# An antibody Fv against ROS kinase

The target was proto-oncogene tyrosine-protein kinase ROS from Rhizoctonia solani.

Target sequence: MDQSIRWAAPELLEGREAPTDKGDIYSLGMTILEVLTGSQPYAGIDALTALENIISGKLPERPEKYLPSGSKPADLLWSLLNDCWAYDPQQRPAAAKVQDKLGSLVAKFTQEFSAGV

Starting Fv, numbered sequentially along each chain: VH: QVQLQQSGPELVRPGVSVKISCKGSGYLITTRALHWVKQSHAESLEWIGVIYQRFGDMNYNQKFKDKATMTVDISSSTAYLELARLTSEDSAIYYCARLLNIADELSYWGQGTLVTVSS VL: DIVMTQTPKFLLVSAGDKVTITCKASQSIGKDVTWYQQKPGQSPKLLIYYASKRAAGVPDRFTGSGYGTDFTFTISTVQAEDLAVYFCQQDLISPRTFGGGTKVEIK

In silico complex, binder last:
Amino acid sequence: MDQSIRWAAPELLEGREAPTDKGDIYSLGMTILEVLTGSQPYAGIDALTALENIISGKLPERPEKYLPSGSKPADLLWSLLNDCWAYDPQQRPAAAKVQDKLGSLVAKFTQEFSAGV
Amino acid sequence: QVQLQQSGPELVRPGVSVKISCKGSGYLITTRALHWVKQSHAESLEWIGVIYQRFGDMNYNQKFKDKATMTVDISSSTAYLELARLTSEDSAIYYCARLLNIADELSYWGQGTLVTVSS
Amino acid sequence: DIVMTQTPKFLLVSAGDKVTITCKASQSIGKDVTWYQQKPGQSPKLLIYYASKRAAGVPDRFTGSGYGTDFTFTISTVQAEDLAVYFCQQDLISPRTFGGGTKVEIK
């Protein structure tokens, strides 16, 4: 099995011929998750189950250790990741919008860290 | 219009094998995972395994690894479950299913195939 | 394997009663619980997924809740057609495992 399936959008895995920027946005979301957690998407889940999850629209569990519920920057980042993973490619944000939101979140995280320390 | 149509009931003797079919329509059977579930009685459901033919992958519940064999015939859009060396404990209703699909908020189950192993 | 312990095994209720069924997972499964209804002579039908979301076409008298290990399924006002066996299932990892079922009968 191709080891990159965990980052691939469902329409790509289904055999739809849609090499679009929207598939790349899905993969970007998975990459951000990997960077945050240090683990591949669907860590601890076998490859066939991970494949089935992607195709059926089931998303990764929120990594509470890294994105604790109730933290405003964490909630906003999690919301952005879920937007990137919209099952319908047309519902996914454009790359420029993802970049703007990530930039804003970095600024908010920096302010919150400074205030809380 | 997704439908899973299973083969009819089987009455068999102990020690033989049986092969159950599950024909998918309304979709290409190779594009989705197909699960098999055993129901021994009204309150006992057991997951046998899953086959995803597009990638040639399958995963068996360890309990059934030496009992069950899952295959797919792409040309007929038909999945098969073969049960080997039948005993009375294999008497059950067997279902093929597409479990939860979040996108359409449905699951799809065959009508079930009754296997009766007479001793 | 994740064990799903479902209670009660049997409920005899009157039409209009509230039905409450619980499932406990042997380890955390987040929100990855589905609930099925199986009417006599029929295949299982999906009612609830992600612990609390109703499947397509499912009436709003069917609800679910929970997170982690403890999950609840409720029929707010039971109707005669709700006579069935109800199952929880964990959908997190293989092997998928089911609760032992709850038979609901209407007086």

All structures and outcomes here came from computation, and no affinity was measured.

## The heavy-chain loops CDR-H2 and CDR-H3

Design 1 combined heavy-chain Arg54Leu and Phe55Leu with light-chain Asp32Ser, and was likely a far poorer binder than the starting Fv. Heavy-chain Arg54 had hydrogen-bonded to the backbone of target Leu13, heavy-chain Phe55 had rested against target Leu51, and light-chain Asp32 had formed a salt bridge with target Lys58. Leucine's side chain cannot hydrogen-bond and serine is uncharged, so polar anchors were probably lost. No reliable pose emerged, and the starting Fv remained the working design.

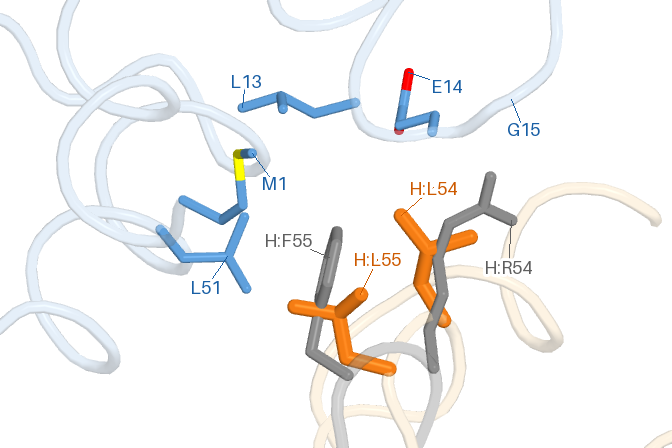
Heavy-chain Arg54Leu and Phe55Leu near target Leu13, Glu14 and Leu51, with old side chains gray, new ones orange and target residues blue. Throughout, dashed lines are the polar contacts of just the one model drawn; the description keeps to bonds found in a majority of the models.

With heavy-chain Ile102Tyr and light-chain Leu92Phe, design 2 was predicted to form the complex more readily. Heavy-chain Tyr102 kept the backbone-to-backbone hydrogen bond with target Ser56 and still lay against Gly57 and Lys58, while light-chain Phe92 took over the contact with target Ile45. Broad aromatic rings may have covered these loop surfaces better, although neither replacement could be credited alone. Both entered the working design.

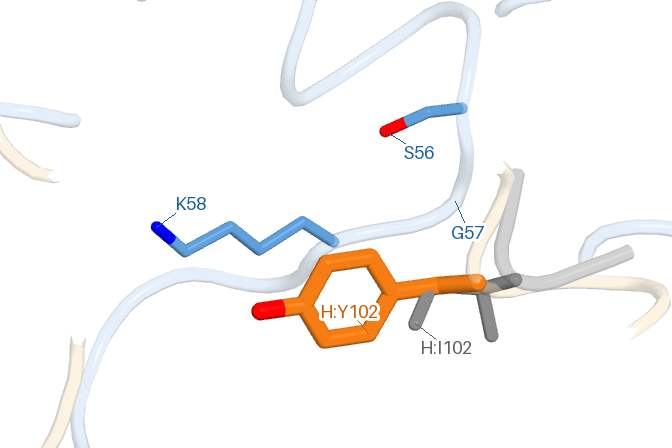
Heavy-chain Ile102Tyr beside target Ser56, Gly57 and Lys58.

In design 3, heavy-chain Arg54Tyr and Phe55Pro with light-chain Asp91Leu had a strongly unfavorable predicted effect on binding. The original heavy-chain pair had engaged target Leu13 and its surroundings, and light-chain Asp91 had formed a salt bridge with target Lys58. Losing these charges, or constraining CDR-H2 with proline, could explain why no dependable pose was found. The replacements were dropped.

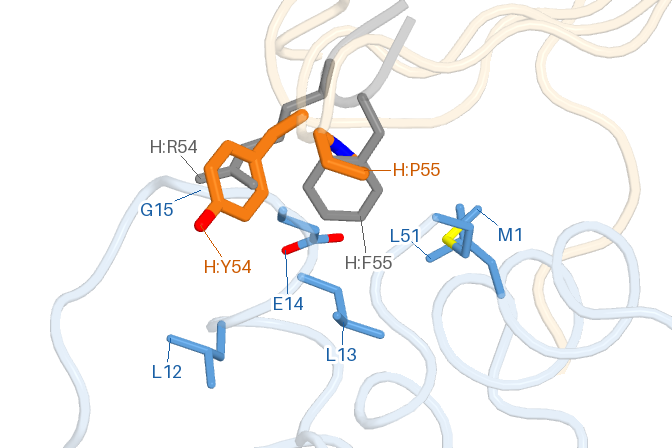
Heavy-chain Arg54Tyr and Phe55Pro near target Leu13, Gly15 and Leu51.

Design 4, carrying heavy-chain Tyr52Leu, Leu99Gln and Tyr102Phe, was likely a much poorer binder than the working design. Heavy-chain Tyr52 had hydrogen-bonded to the backbone of target Leu13 and touched Leu51 and Ile55, whereas heavy-chain Leu99 had only grazed target Glu52. Heavy-chain Tyr102 had bonded through its backbone, which phenylalanine could also do. With no trustworthy pose, the cause remained unclear, and design 2 was kept.

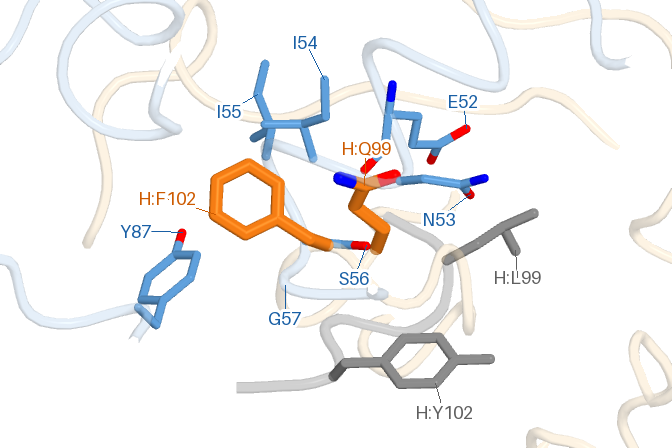
Heavy-chain Tyr102Phe and Leu99Gln, laid onto the earlier pose, near target Glu52, Ser56 and Gly57.

## CDR-H2 beside target Leu48 and Leu51

With heavy-chain Asp57Met alone, design 5 was expected to form the complex more readily. The aspartate had sat against target Met1 and Leu48; methionine lay against Ala47 and Leu48. A carboxylate pays to shed water and gains little from hydrocarbon neighbors, so a flexible nonpolar side chain probably suited this end of the helix better. This became the working design.

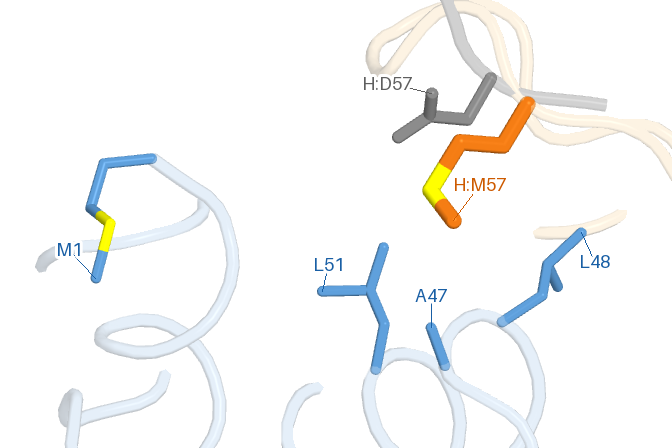
Heavy-chain Asp57Met among target Met1, Ala47 and Leu48.

Heavy-chain Phe55His, in design 6, had an unfavorable predicted effect on binding. Histidine kept phenylalanine's contacts with target Leu13 and Leu51 and added a hydrogen bond to the Leu13 backbone, while heavy-chain Asn101 lost touch with target Ser56. In this setting, the new bond may not have repaid the cost of placing a polar ring among leucines. Phenylalanine stayed.

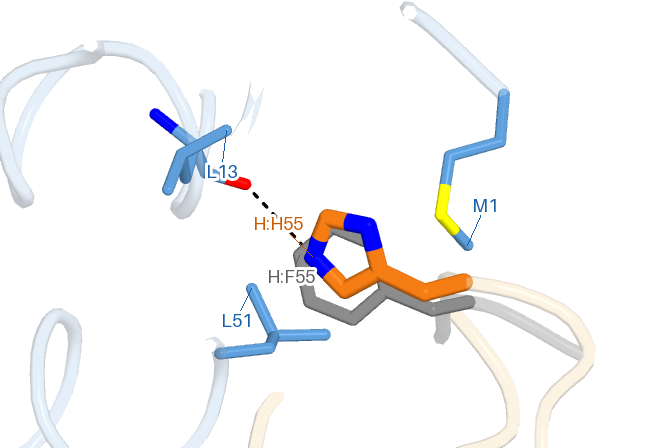
Heavy-chain Phe55His near target Leu13 and Leu51.

Design 7, with heavy-chain Tyr52His, was likely on par with the working design. Tyrosine had touched target Leu48 and Leu51, and the smaller histidine reached only Leu51. Nearby, heavy-chain Phe55 gained contact with target Ile5, perhaps offsetting the loss. The replacement was not adopted.

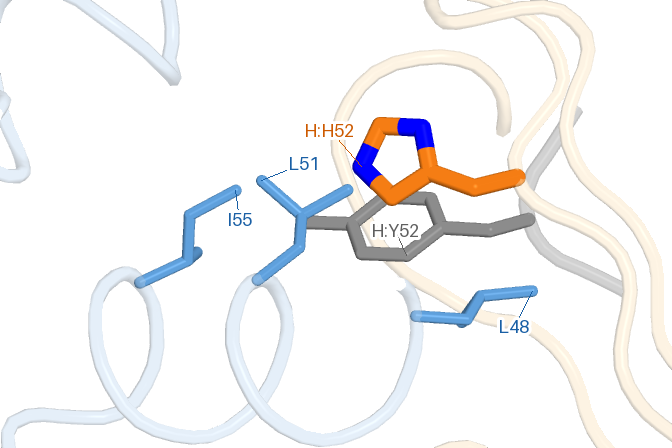
Heavy-chain Tyr52His beside target Leu48, Leu51 and Ile55.

Given heavy-chain Tyr52Gln with light-chain Phe92Ala and Arg96Pro, design 8 was predicted to form the complex less readily. Glutamine kept the contact with target Leu51, much as histidine had. Light-chain Ala92, however, no longer reached target Ile45, and light-chain Pro96 gave up the salt bridge with target Glu52. Heavy-chain Arg32 paired with that glutamate instead, but heavy-chain His35 lost its hydrogen bond to it. The light-chain losses were plausible causes, and design 5 was retained.

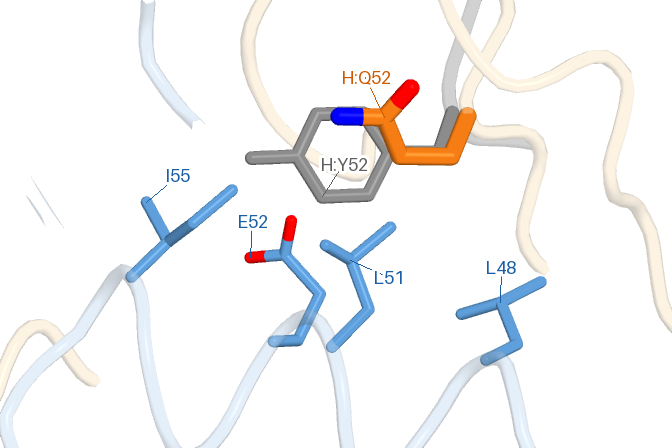
Heavy-chain Tyr52Gln near target Leu48, Leu51 and Glu52.

## Along the target helix from Leu48 to Ser56

Heavy-chain Val50Tyr and Ala103Ile, in design 9, had a strongly unfavorable computed effect on binding. Heavy-chain Tyr50 still touched target Leu48. Heavy-chain Ile103 met target Ile55, abandoning alanine's backbone hydrogen bond with Ser56 and its contact with Tyr87. Heavy-chain Asn59 also lost its hydrogen bond to target Asp46. Such scattered changes suggested that one or both replacements had shifted the binder, and neither was kept.

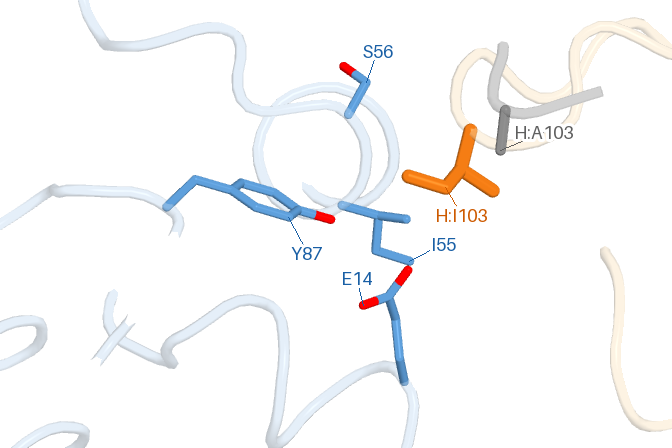
Heavy-chain Ala103Ile near target Ile55, Ser56 and Tyr87, with the old binder laid onto the new pose.

Design 10 brought together heavy-chain Ala33Gly, Tyr52His and Leu99Arg, and was likely a better binder than the working design. Where leucine had scarcely reached target Glu52, heavy-chain Arg99 lay against it and hydrogen-bonded to Asn53. Heavy-chain Gly33 drew back from that glutamate, possibly making room, and heavy-chain His52 again touched target Leu51. Light-chain Asp91 lost its bonds to target Lys58.

Since Tyr52His alone had changed little, a long, positive side chain beside the acidic helix was an attractive explanation, though an untested one on its own. All three replacements joined the working design.

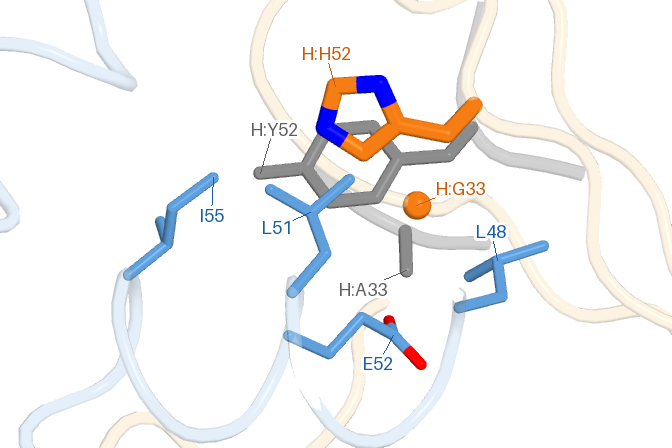
Heavy-chain Tyr52His and Ala33Gly beside target Leu48, Leu51 and Glu52.

With heavy-chain Arg54Ser and Tyr102Gly plus light-chain Gly30Pro, design 11 was expected to form the complex far less readily. Heavy-chain Ser54 lost the hydrogen bond to target Leu13. Heavy-chain Gly102 only skimmed the target, and the backbone bonds from heavy-chain positions 102 and 103 to target Ser56 disappeared. Glycine may have loosened CDR-H3, showing how a side chain can matter even to a backbone bond. Light-chain Pro30 gained contact with target Glu61, but the set was discarded.

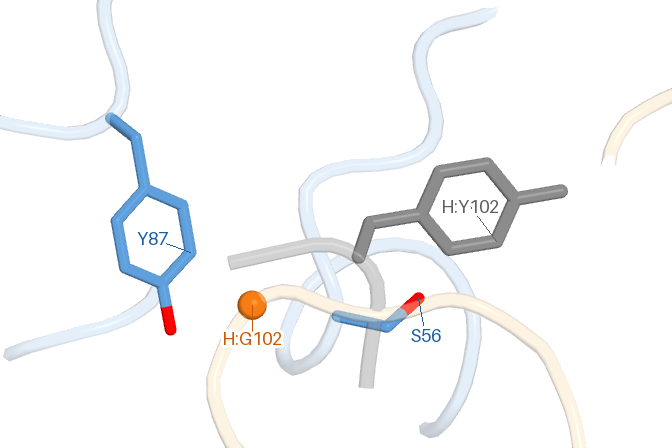
Heavy-chain Tyr102Gly near target Ser56 and Tyr87, with the old binder laid onto the new pose.

Heavy-chain Asn101Asp, alone in design 12, had an unfavorable predicted effect on binding. Asparagine had merely brushed target Ile55 and Ser56, and aspartate made no lasting contact. Its neighbors changed more: heavy-chain Tyr102 left target Gly57, and heavy-chain Ala103 lost both target Ser56 and Tyr87. The added charge may have disturbed the loop's shape, so asparagine was kept.

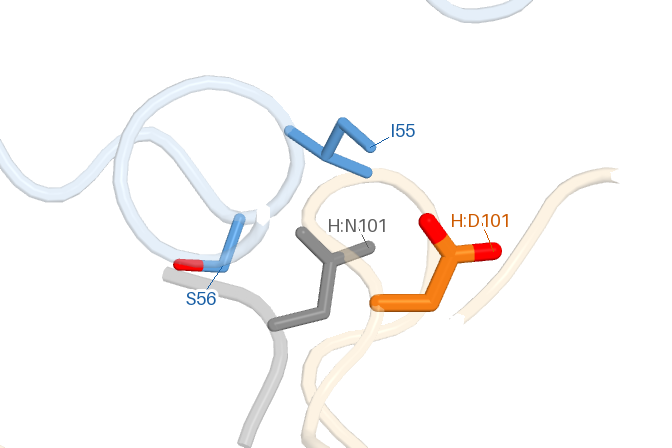
Heavy-chain Asn101Asp near target Ile55 and Ser56.

Design 13, with heavy-chain Leu28Asn and Ala103Arg, was likely about as good a binder as the working design. Heavy-chain position 28 made no stable target contact in either form. Heavy-chain Arg103 still touched target Tyr87, although the backbone bond to Ser56 was lost. That bond therefore seemed dispensable here, and size at position 103 seemed insufficient to explain design 9. Neither replacement was carried forward.

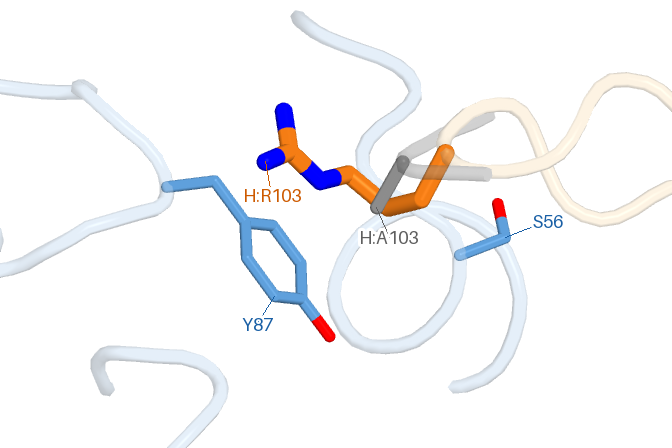
Heavy-chain Ala103Arg beside target Ser56 and Tyr87.

## The flanks around target Leu13, Ile45 and Glu61

Carrying heavy-chain Arg54Leu with light-chain Gly30Asp and Tyr50Asn, design 14 was predicted to form the complex much less readily. Both light-chain positions had been only faintly in contact with target Glu61, which an aspartate could repel. Leucine again removed the side chain that bonded to the target Leu13 backbone. No credible pose was available to separate these explanations, and the working design stood.

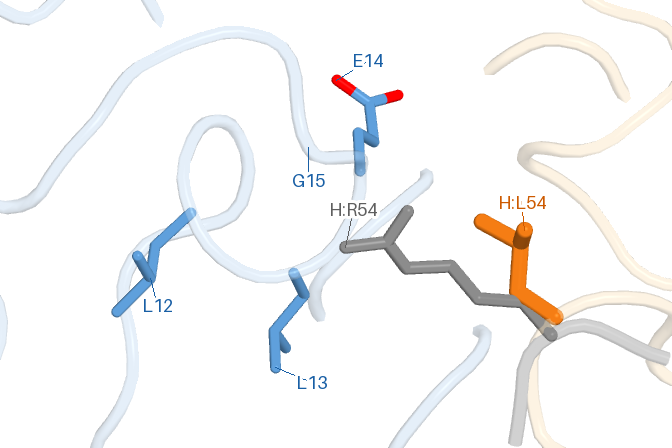
Heavy-chain Arg54Leu, laid onto the earlier pose, near target Leu13, Glu14 and Gly15.

In design 15, heavy-chain His52Val and Arg54Ile with light-chain Ile93Met had an unfavorable modelled effect on binding. Heavy-chain Val52 touched target Leu48 instead of Leu51, and heavy-chain Ile54 lost the hydrogen bond to target Leu13. Light-chain Met93 traded isoleucine's close contact with target Ile45 for glancing ones around that loop. Keeping a side chain nonpolar apparently did not guarantee its fit. None was retained.

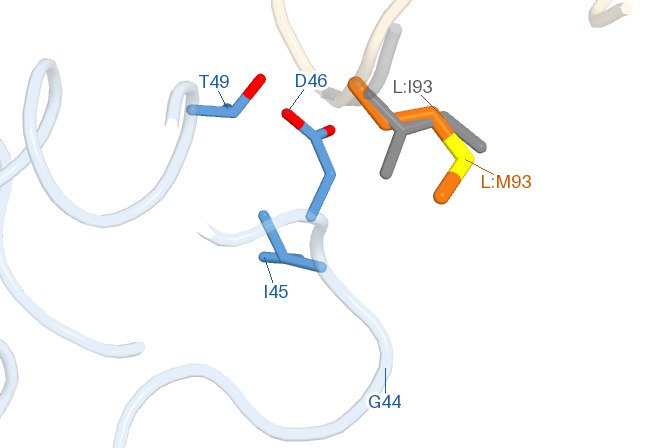
Light-chain Ile93Met near target Gly44, Ile45, Asp46 and Thr49.

Design 16, with heavy-chain Met57Trp and Tyr102Val plus light-chain Gly30Leu, was likely a far poorer binder than the working design. Rigid tryptophan may have crowded target Ala47 and Leu48, where methionine had fitted, and valine offered less surface than tyrosine to target Ser56, Gly57 and Lys58. Light-chain Gly30 had hardly contacted target Glu61. The pose was too uncertain to assign a cause, and the replacements were dropped.

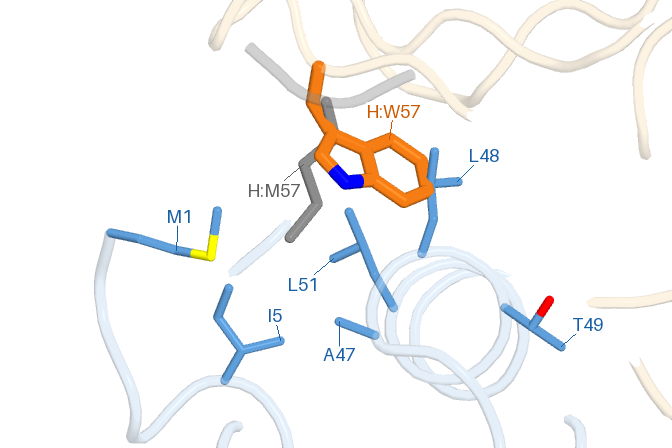
Heavy-chain Met57Trp, laid onto the earlier pose, near target Ala47, Leu48 and Leu51.

Design 17 revisited heavy-chain Phe55His and was expected to form the complex about as readily as the working design. Histidine again hydrogen-bonded to the target Leu13 backbone and touched Leu13 and Leu51, but lacked phenylalanine's contact with Ile5. Light-chain Asp32 also no longer sat close to the like-charged target Glu61. The contrast with design 6 suggested a dependence on the surrounding residues, which the contacts did not fully explain. Phenylalanine was kept.

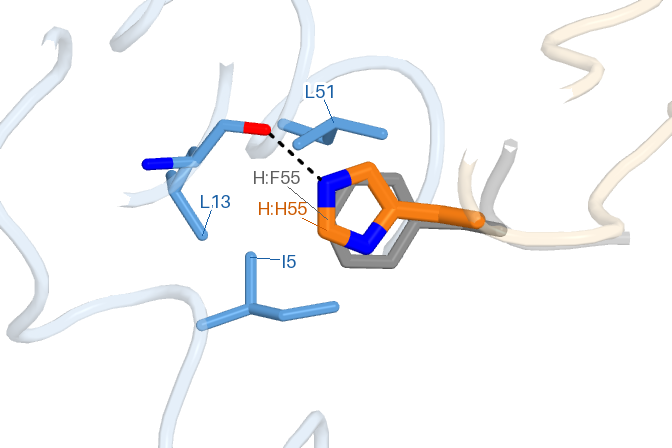
Heavy-chain Phe55His among target Ile5, Leu13 and Leu51.

## The interface as a whole

Design 10 was the best overall, with a confidently modelled interface and much better predicted binding than the starting Fv. It carried heavy-chain Ala33Gly, Tyr52His, Asp57Met, Leu99Arg and Ile102Tyr, and light-chain Leu92Phe.

Final sequence: VH: QVQLQQSGPELVRPGVSVKISCKGSGYLITTRGLHWVKQSHAESLEWIGVIHQRFGMMNYNQKFKDKATMTVDISSSTAYLELARLTSEDSAIYYCARRLNYADELSYWGQGTLVTVSS VL: DIVMTQTPKFLLVSAGDKVTITCKASQSIGKDVTWYQQKPGQSPKLLIYYASKRAAGVPDRFTGSGYGTDFTFTISTVQAEDLAVYFCQQDFISPRTFGGGTKVEIK

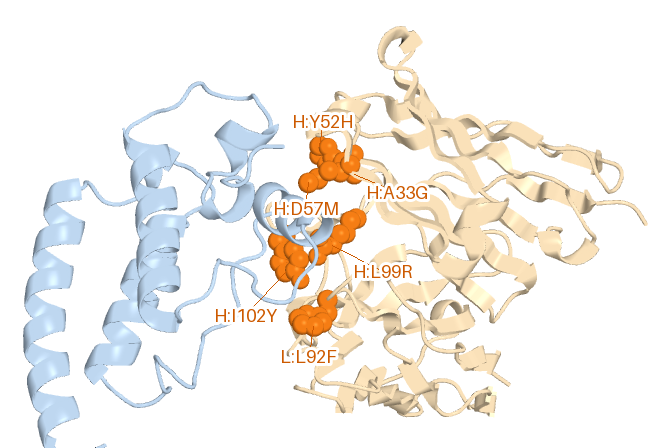
The final complex, with the target pale blue, the binder pale orange and side chains that differ from the start as orange spheres.

The predictions favored nonpolar cover for the target's hydrophobic residues: heavy-chain Val50 and Met57 at Leu48, heavy-chain Phe55 at Ile5, Leu13 and Leu51, and light-chain Phe92 and Ile93 at Ile45. Methionine over aspartate at heavy-chain position 57 was the only gain traced to a single replacement. Heavy-chain position 52 accepted tyrosine or histidine.

The favored designs also gave the target's polar groups complementary partners. Target Glu52 met heavy-chain His35 and Arg99 and light-chain Arg96, target Glu14 met heavy-chain Arg32, and target Lys58 met light-chain Asp32. Heavy-chain Asn59 and light-chain Ser94 hydrogen-bonded to target Asp46. Heavy-chain Tyr102 supplied a ring against target Gly57 and Lys58 and a backbone bond to Ser56.

The predictions argued against aspartate at heavy-chain positions 57 and 101. Less directly, they discouraged shrinking heavy-chain Tyr102, stripping the light-chain CDR-L3 contacts, or replacing heavy-chain Arg54. Every design lacking that arginine ranked lower, though always with other replacements present, so the predictions favored keeping a long hydrogen-bond donor there to reach the backbone of target Leu13.